Q: The target is a cupin domain-containing protein: MIIRDLAECPVTDARDGTHLCELLHPSHFSGGVGVRFSLAHAYLEPGEVSYSHRLTGSHEVYYILSGTGVMHIGGETEPVCAGQAVYIPVGAVQYIENTGVERLIFLAIVDPMWVADGDERVG

The starting antibody Fv, with each chain numbered sequentially, is: VH: QVQLVQSGAEVKKPGASVKVSCKAFGYTFTYYTIHWVRQAPGQGLEWVGWIWPIFALTNYAQKFQGRVTMTRDTSISTAYMELSRLRSDDTAVYYCARADEFYGSLDIWGQGTMVTVSS VL: DIQMTQSPSSVSASVGDRVTIACRASESIDNEVNWYQQRPGKAPQLLIYAADKLASGVPSRFSGSGSGTDFTLTINSLQPEDFATYYCQQTEGGPRTFGGGTKLEIK

Here is the predicted structure of the unmutated complex.
Amino acid sequence: MIIRDLAECPVTDARDGTHLCELLHPSHFSGGVGVRFSLAHAYLEPGEVSYSHRLTGSHEVYYILSGTGVMHIGGETEPVCAGQAVYIPVGAVQYIENTGVERLIFLAIVDPMWVADGDERVG
Amino acid sequence: QVQLVQSGAEVKKPGASVKVSCKAFGYTFTYYTIHWVRQAPGQGLEWVGWIWPIFALTNYAQKFQGRVTMTRDTSISTAYMELSRLRSDDTAVYYCARADEFYGSLDIWGQGTMVTVSS
Amino acid sequence: DIQMTQSPSSVSASVGDRVTIACRASESIDNEVNWYQQRPGKAPQLLIYAADKLASGVPSRFSGSGSGTDFTLTINSLQPEDFATYYCQQTEGGPRTFGGGTKLEIK
Repeated sequence: MIIRDLAECPVTDARDGTHLCELLHPSHFSGGVGVRFSLAHAYLEPGEVSYSHRLTGSHEVYYILSGTGVMHIGGETEPVCAGQAVYIPVGAVQYIENTGVERLIFLAIVDPMWVADGDERVG
Repeated sequence: QVQLVQSGAEVKKPGASVKVSCKAFGYTFTYYTIHWVRQAPGQGLEWVGWIWPIFALTNYAQKFQGRVTMTRDTSISTAYMELSRLRSDDTAVYYCARADEFYGSLDIWGQGTMVTVSS
Repeated sequence: DIQMTQSPSSVSASVGDRVTIACRASESIDNEVNWYQQRPGKAPQLLIYAADKLASGVPSRFSGSGSGTDFTLTINSLQPEDFATYYCQQTEGGPRTFGGGTKLEIK
């Protein structure tokens, strides 16, 4: 049984400028995890904006846990809030902005799993 | 143990093509990108490109666009680099290397494959 | 493309010496620098990643520092096995460009 606890997950700054920890990534579990996706817990402080980037070979889903923000995908713009899932297609240029007064907290699900070489900063 | 094992040395004439293989052991092949790096005799390291085996996605250095093709066979955990229209200045040792998924650092290297292009 | 300028191109030093090697990026690359050691006739080996993090199994006499455009590799108390060529590499840009190398020779 594999249980990942957020309290024991070190936070790092992602290439896109979000603050995240990877809760589940297949490369971290020798012989153990059969999934092809990765799961990260991510947040932005009020007023922060992630860098524009794209995943060149992966789909991405954000599930918003708390806070409010604005999602930008391929020139489309929509407000987001807790309880919403946001689908980001392969290759789409995207960034997310915290427009609220509290942390914008979300899960980032990347399928197939996130790798640095597949994550391109745009602009 | 985690390792990359490359095919043997090749001698080619100008204008020919060469295909170098790189077999992965001890880890899940599709979870990591494979980079190709070459080194001409007495010279420094030169990045050729990478392949991500899960969907055969590639990124090539501009210098090699149109002459390099990177492929893979996931059933035997093997990556390939093919270089066409060879010139004498393509004479080099060609390395494959695995990139760490998070930092992109080349943490495991193959032993290298010497490719000699001579008239 | 981001260019990496590495200096010096060669260094002569004695066992026990402290050596520093510099690498400069043509534009800011944050901490996205790796350092590699290549012994004669061998494949390169990773020493340092993310500018200052020591790769597994690398002796603590090696250290990296810097951010933005200027980076250094330091070897404290040089050992006989440290006579090799050292390369920096950036991973911020699409092409993963290397510095020109620094050959460390025994004095």

A: The structures and binding effects here are model predictions, so experiments might show something different.

Q: What does the first trial, VH G104F in CDR-H3, do?

A: It is predicted to weaken binding greatly, so the starting design remains the baseline. The glycine only grazes target A116, and with phenylalanine there is no reliable bound structure. A bulky ring may simply have no room here.

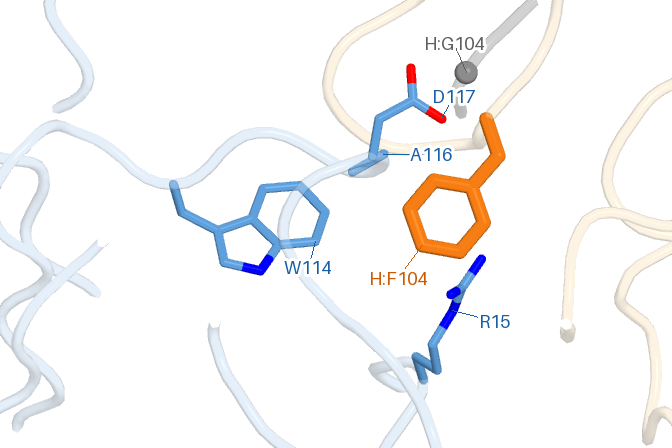
VH G104F near target R15, W114, A116 and D117, with the old side chain gray, the new one orange and target residues blue. Throughout, dashed lines are the polar contacts of just the one model drawn; only those that persist from model to model count as bonds in the text.

Q: What about VH W52S in CDR-H2?

A: This is expected to hurt badly and is not kept. The tryptophan lies against target G57, P112 and V115, while the serine variant cannot be placed with confidence. A small polar side chain probably cannot cover that nonpolar patch.

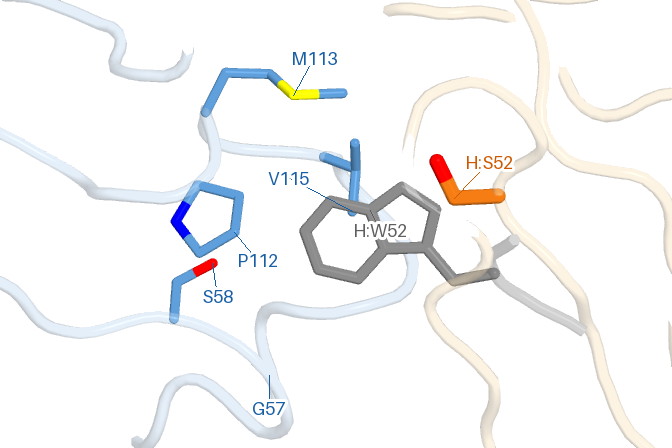
VH W52S beside target G57, P112, M113 and V115.

Q: And VH Y32N in CDR-H1 together with VH E101D in CDR-H3?

A: Predicted binding is about the same, so the baseline stands. VH position 32 loses its packing against target S27. The aspartate keeps the glutamate's hydrogen bonds to target S27, H28 and the A116 backbone, and no longer sits near the like charge of target E22. The effects could be small or could cancel.

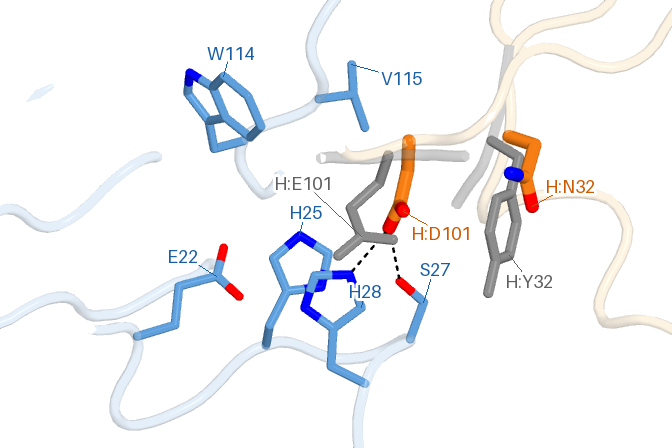
VH E101D and Y32N with target E22, H25, S27, H28 and V115.

Q: How does VL E92F in CDR-L3 fare?

A: It is predicted to strengthen binding and joins the baseline. The glutamate forms a salt bridge with target R121, whereas phenylalanine rests against that residue. Aromatic rings can pair well with arginine, and exposed salt bridges often contribute little, which may explain the gain.

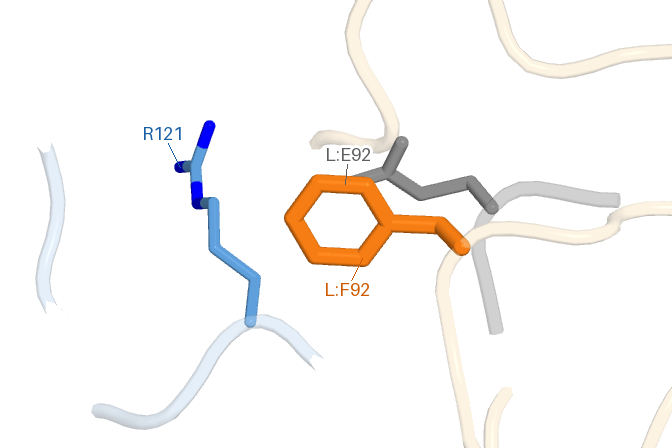
VL E92F next to target R121.

Q: What happens with VL E32R in CDR-L1?

A: The substitution is expected to reduce affinity and is dropped. The glutamate makes a salt bridge with target R15, and the arginine variant yields no dependable binding arrangement. Replacing attraction with repulsion between positive charges is a likely cause.

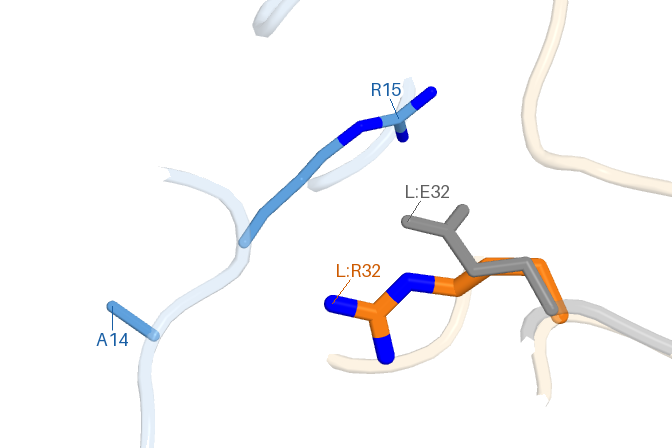
VL E32R near target A14 and R15.

Q: And VH H35N in CDR-H1?

A: Weaker binding is predicted, so histidine stays. Both side chains hydrogen-bond to target D117, but in this comparison the histidine also presses against it. The ring's fit seems to add something beyond the hydrogen bond.

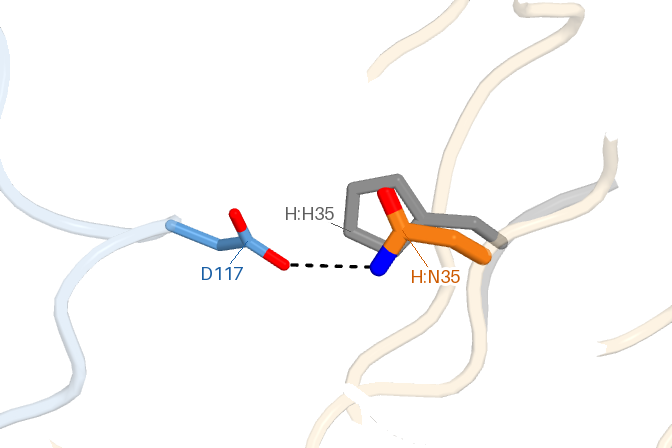
VH H35N beside target D117.

Q: What does VH N59K in CDR-H2 do?

A: It leaves expected affinity essentially unchanged and is not adopted. Asparagine hardly reaches target E120, while lysine forms a salt bridge with it. The cost of ordering a flexible side chain and displacing water may offset the attraction.

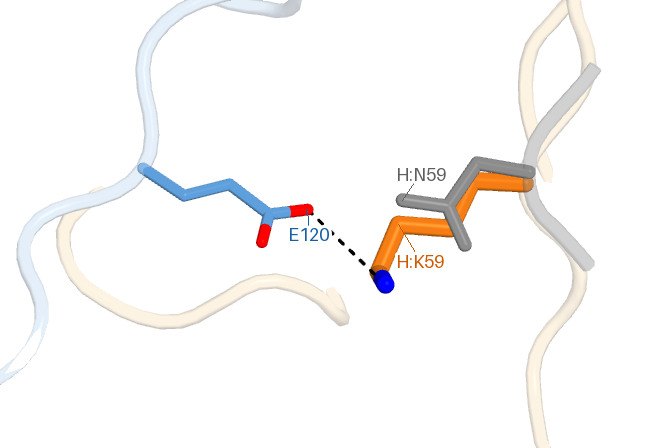
VH N59K next to target E120.

Q: What about combining VH E101P in CDR-H3 with VL G94Y in CDR-L3?

A: The pair is expected to enhance affinity, and both enter the baseline. Proline gives up the hydrogen bond to target H28 and contact with H25, but touches V115, keeps the backbone hydrogen bond with A116 and removes a negative charge near E22. Where glycine has no consistent contact, tyrosine hydrogen-bonds to the backbone of target D117 and leans on E120.

Elsewhere, VH I54 loses contact with target M113, and VL T91 loses its backbone hydrogen bond to target R15. Neither substitution is tried alone, so the credit cannot be assigned to either.

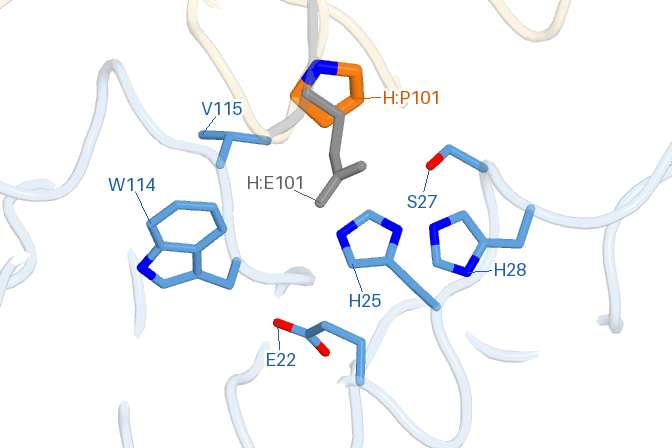
VH E101P among target E22, H25, H28 and V115.

Q: How does VH T33S in CDR-H1 compare with that baseline?

A: It is predicted to weaken binding sharply, so threonine is retained. Serine still hydrogen-bonds to target D117 but no longer packs against it, and VH W52 loses contact with target M113. Threonine's methyl group apparently supports a close fit here.

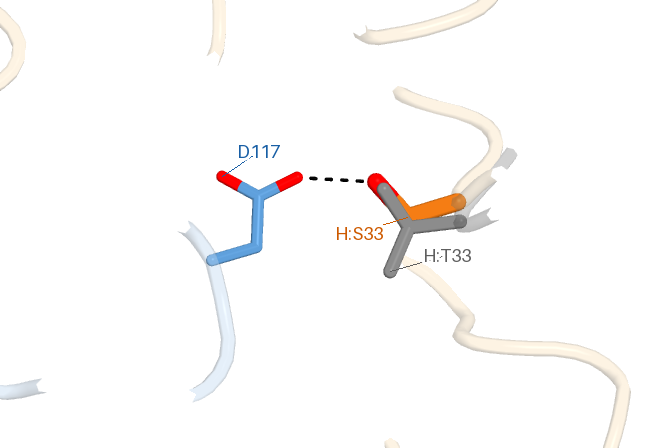
VH T33S beside target D117.

Q: And VH T33Y with VL D30Q in CDR-L1?

A: A large drop in affinity is expected, and neither is kept. In the baseline, VH T33 hydrogen-bonds to and packs against target D117, while VL D30 forms a salt bridge with target R121. The variant has no trustworthy bound structure. Crowding by tyrosine, loss of the charge, or both could be responsible.

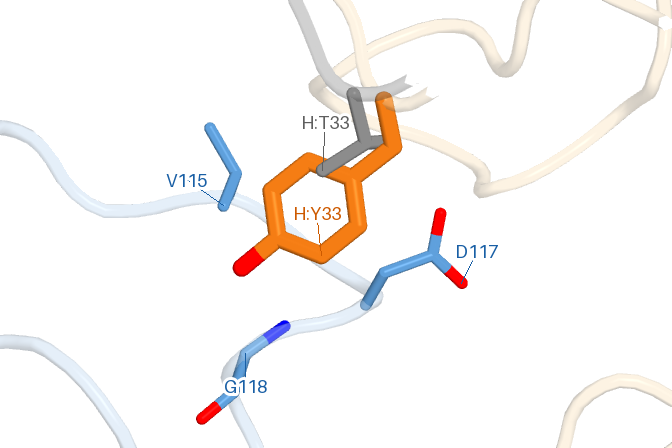
VH T33Y near target V115, D117 and G118.

Q: What comes of VH F55I in CDR-H2?

A: This is predicted to strengthen binding greatly and becomes part of the baseline. Phenylalanine contacts target P112, while isoleucine reaches G57 as well. Backbone hydrogen bonds also appear from VL T91 to target R15 and from VL F92 to target R121. The smaller, branched side chain may let the whole Fv settle more closely.

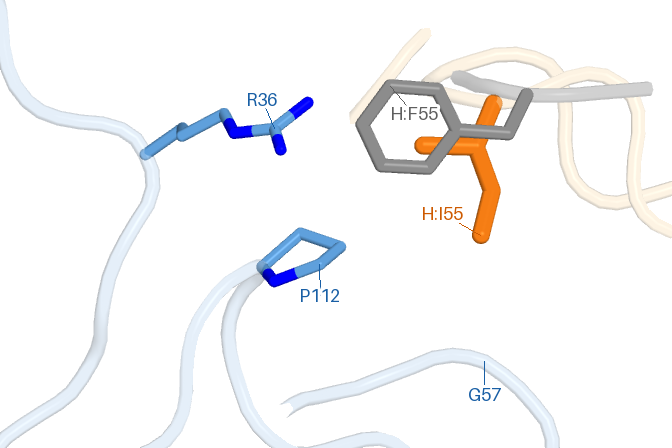
VH F55I with target R36, G57 and P112.

Q: What about VH W50R in CDR-H2 together with VL Y94H?

A: Together they are expected to hurt severely, so the baseline holds. Arginine replaces tryptophan's packing against target D117 with a hydrogen bond to its backbone. Histidine touches target D117 but lacks tyrosine's hydrogen bond and its contact with target E120.

VH L57 also parts from target T56, and target R121 loses its salt bridge with VL E32 and its backbone hydrogen bond with VL F92. The disruption looks widespread, and neither substitution can be singled out.

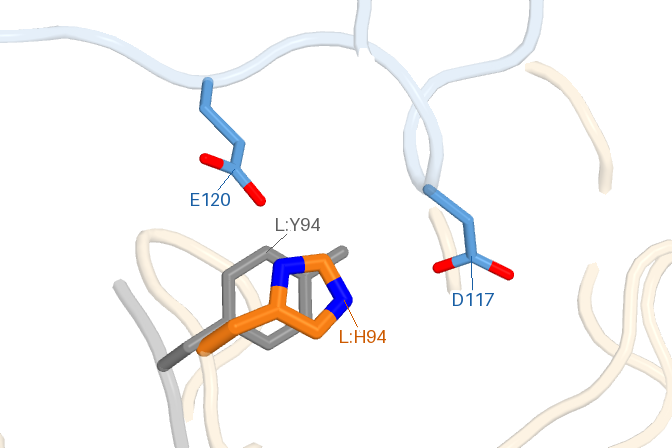
VL Y94H beside target D117 and E120.

Q: How does VH A99N in CDR-H3 do?

A: It is expected to reduce affinity and is set aside. Alanine only brushes target D117, whereas asparagine hydrogen-bonds to it. VH P101 gains contact with target V115, but VL Y94 loses its packing against target E120. Fitting another polar group around this aspartate may cost more than the bond returns.

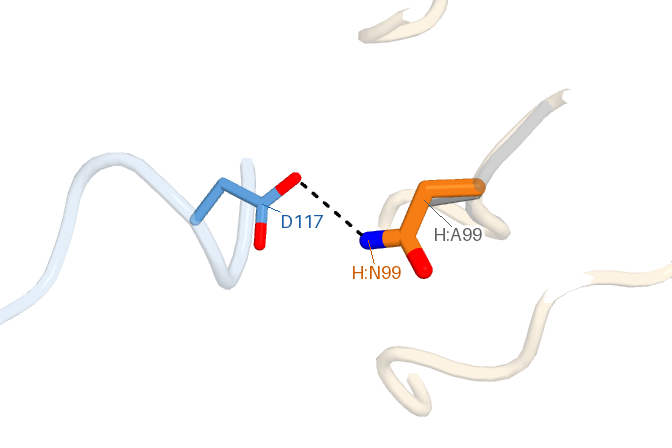
VH A99N next to target D117.

Q: And VL F92D?

A: Little change in binding is predicted, so phenylalanine stays. Aspartate trades the packing and backbone hydrogen bond with target R121 for salt bridges to R15 and R121, plus a backbone hydrogen bond to R15. VL T91 loses its own bond to target R15, while VL R96 is no longer close to that like charge. Charge pairing can apparently match the ring here, though the earlier glutamate suggests that geometry matters.

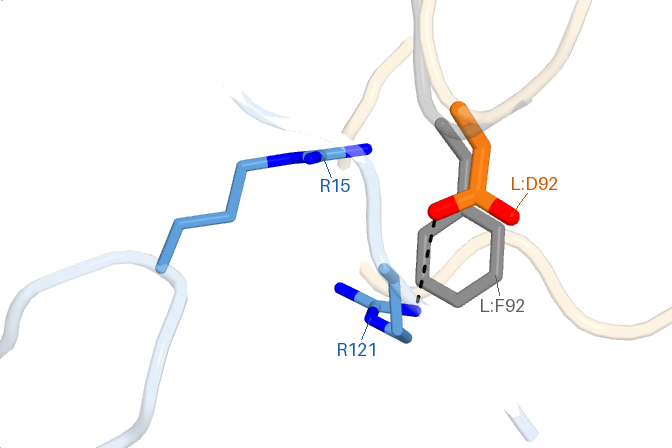
VL F92D with target R15 and R121.

Q: What does VH W52F do?

A: It is expected to make no real difference, and tryptophan remains. Phenylalanine still covers target P112 and V115, though not M113. Meanwhile VH Y31 gains a hydrogen bond to the backbone of target V33, and VH Y32 meets target S27. Set beside the serine result, this suggests that a smaller aromatic ring is enough.

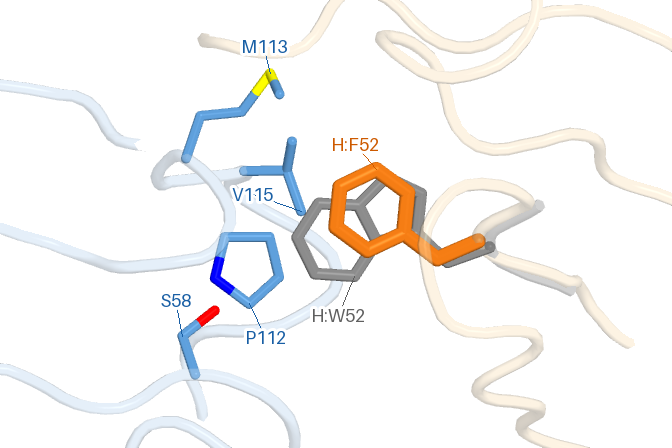
VH W52F near target P112, M113 and V115.

Q: What about VH Y31F in CDR-H1 with VH I54W in CDR-H2?

A: Predicted affinity stays roughly level, and neither is carried forward. Phenylalanine keeps tyrosine's contacts with target P26, S27 and M113 but loses G32. Tryptophan stays against target R36 and exchanges P112 for M113, while VH L57 picks up target G57. The pair seems to rearrange the packing without improving it.

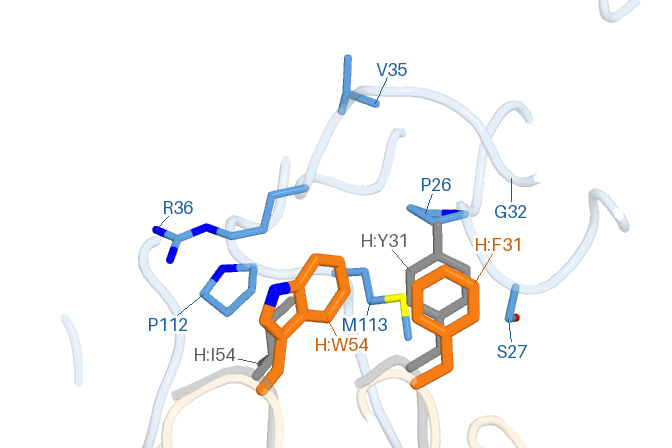
VH Y31F and I54W among target P26, S27, G32, R36, P112 and M113.

Q: Which design is best overall?

A: It is the one carrying VH F55I and E101P with VL E92F and G94Y. It is predicted to bind far more strongly than the start, and its interface is modelled with confidence.

Its sequence is: VH: QVQLVQSGAEVKKPGASVKVSCKAFGYTFTYYTIHWVRQAPGQGLEWVGWIWPIIALTNYAQKFQGRVTMTRDTSISTAYMELSRLRSDDTAVYYCARADPFYGSLDIWGQGTMVTVSS VL: DIQMTQSPSSVSASVGDRVTIACRASESIDNEVNWYQQRPGKAPQLLIYAADKLASGVPSRFSGSGSGTDFTLTINSLQPEDFATYYCQQTFGYPRTFGGGTKLEIK

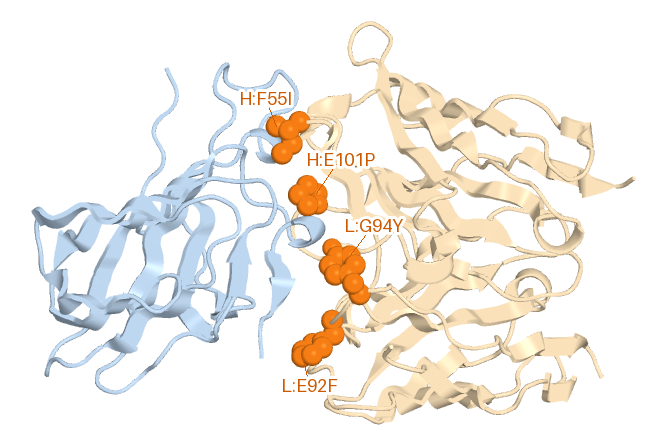
The whole final complex, with the target pale blue, the binder pale orange and side chains that differ from the start as orange spheres.

Q: What does this target want from a binder?

A: The predictions favor a snug pocket around target D117. VH T33 and H35 supply hydrogen bonds, VH W50 packs against it and VL R96 provides a salt bridge. For the patch around target G57, P112 and V115, they favor an aromatic ring at VH 52 and isoleucine over phenylalanine at VH 55. Aromatic VH Y31 and F102 cover the stretch from target H25 to H28.

Near target R15 and R121, the preference is for glutamate over arginine at VL 32, with phenylalanine or aspartate at VL 92. VH P101 and VL Y94 are favored as a pair.

The predictions argue against bulk at VH 104, serine at VH 33 or 52, and asparagine at VH 35 or 99. An added hydrogen bond or salt bridge does not by itself raise predicted affinity, so the advice is to preserve close packing around the polar contacts already there.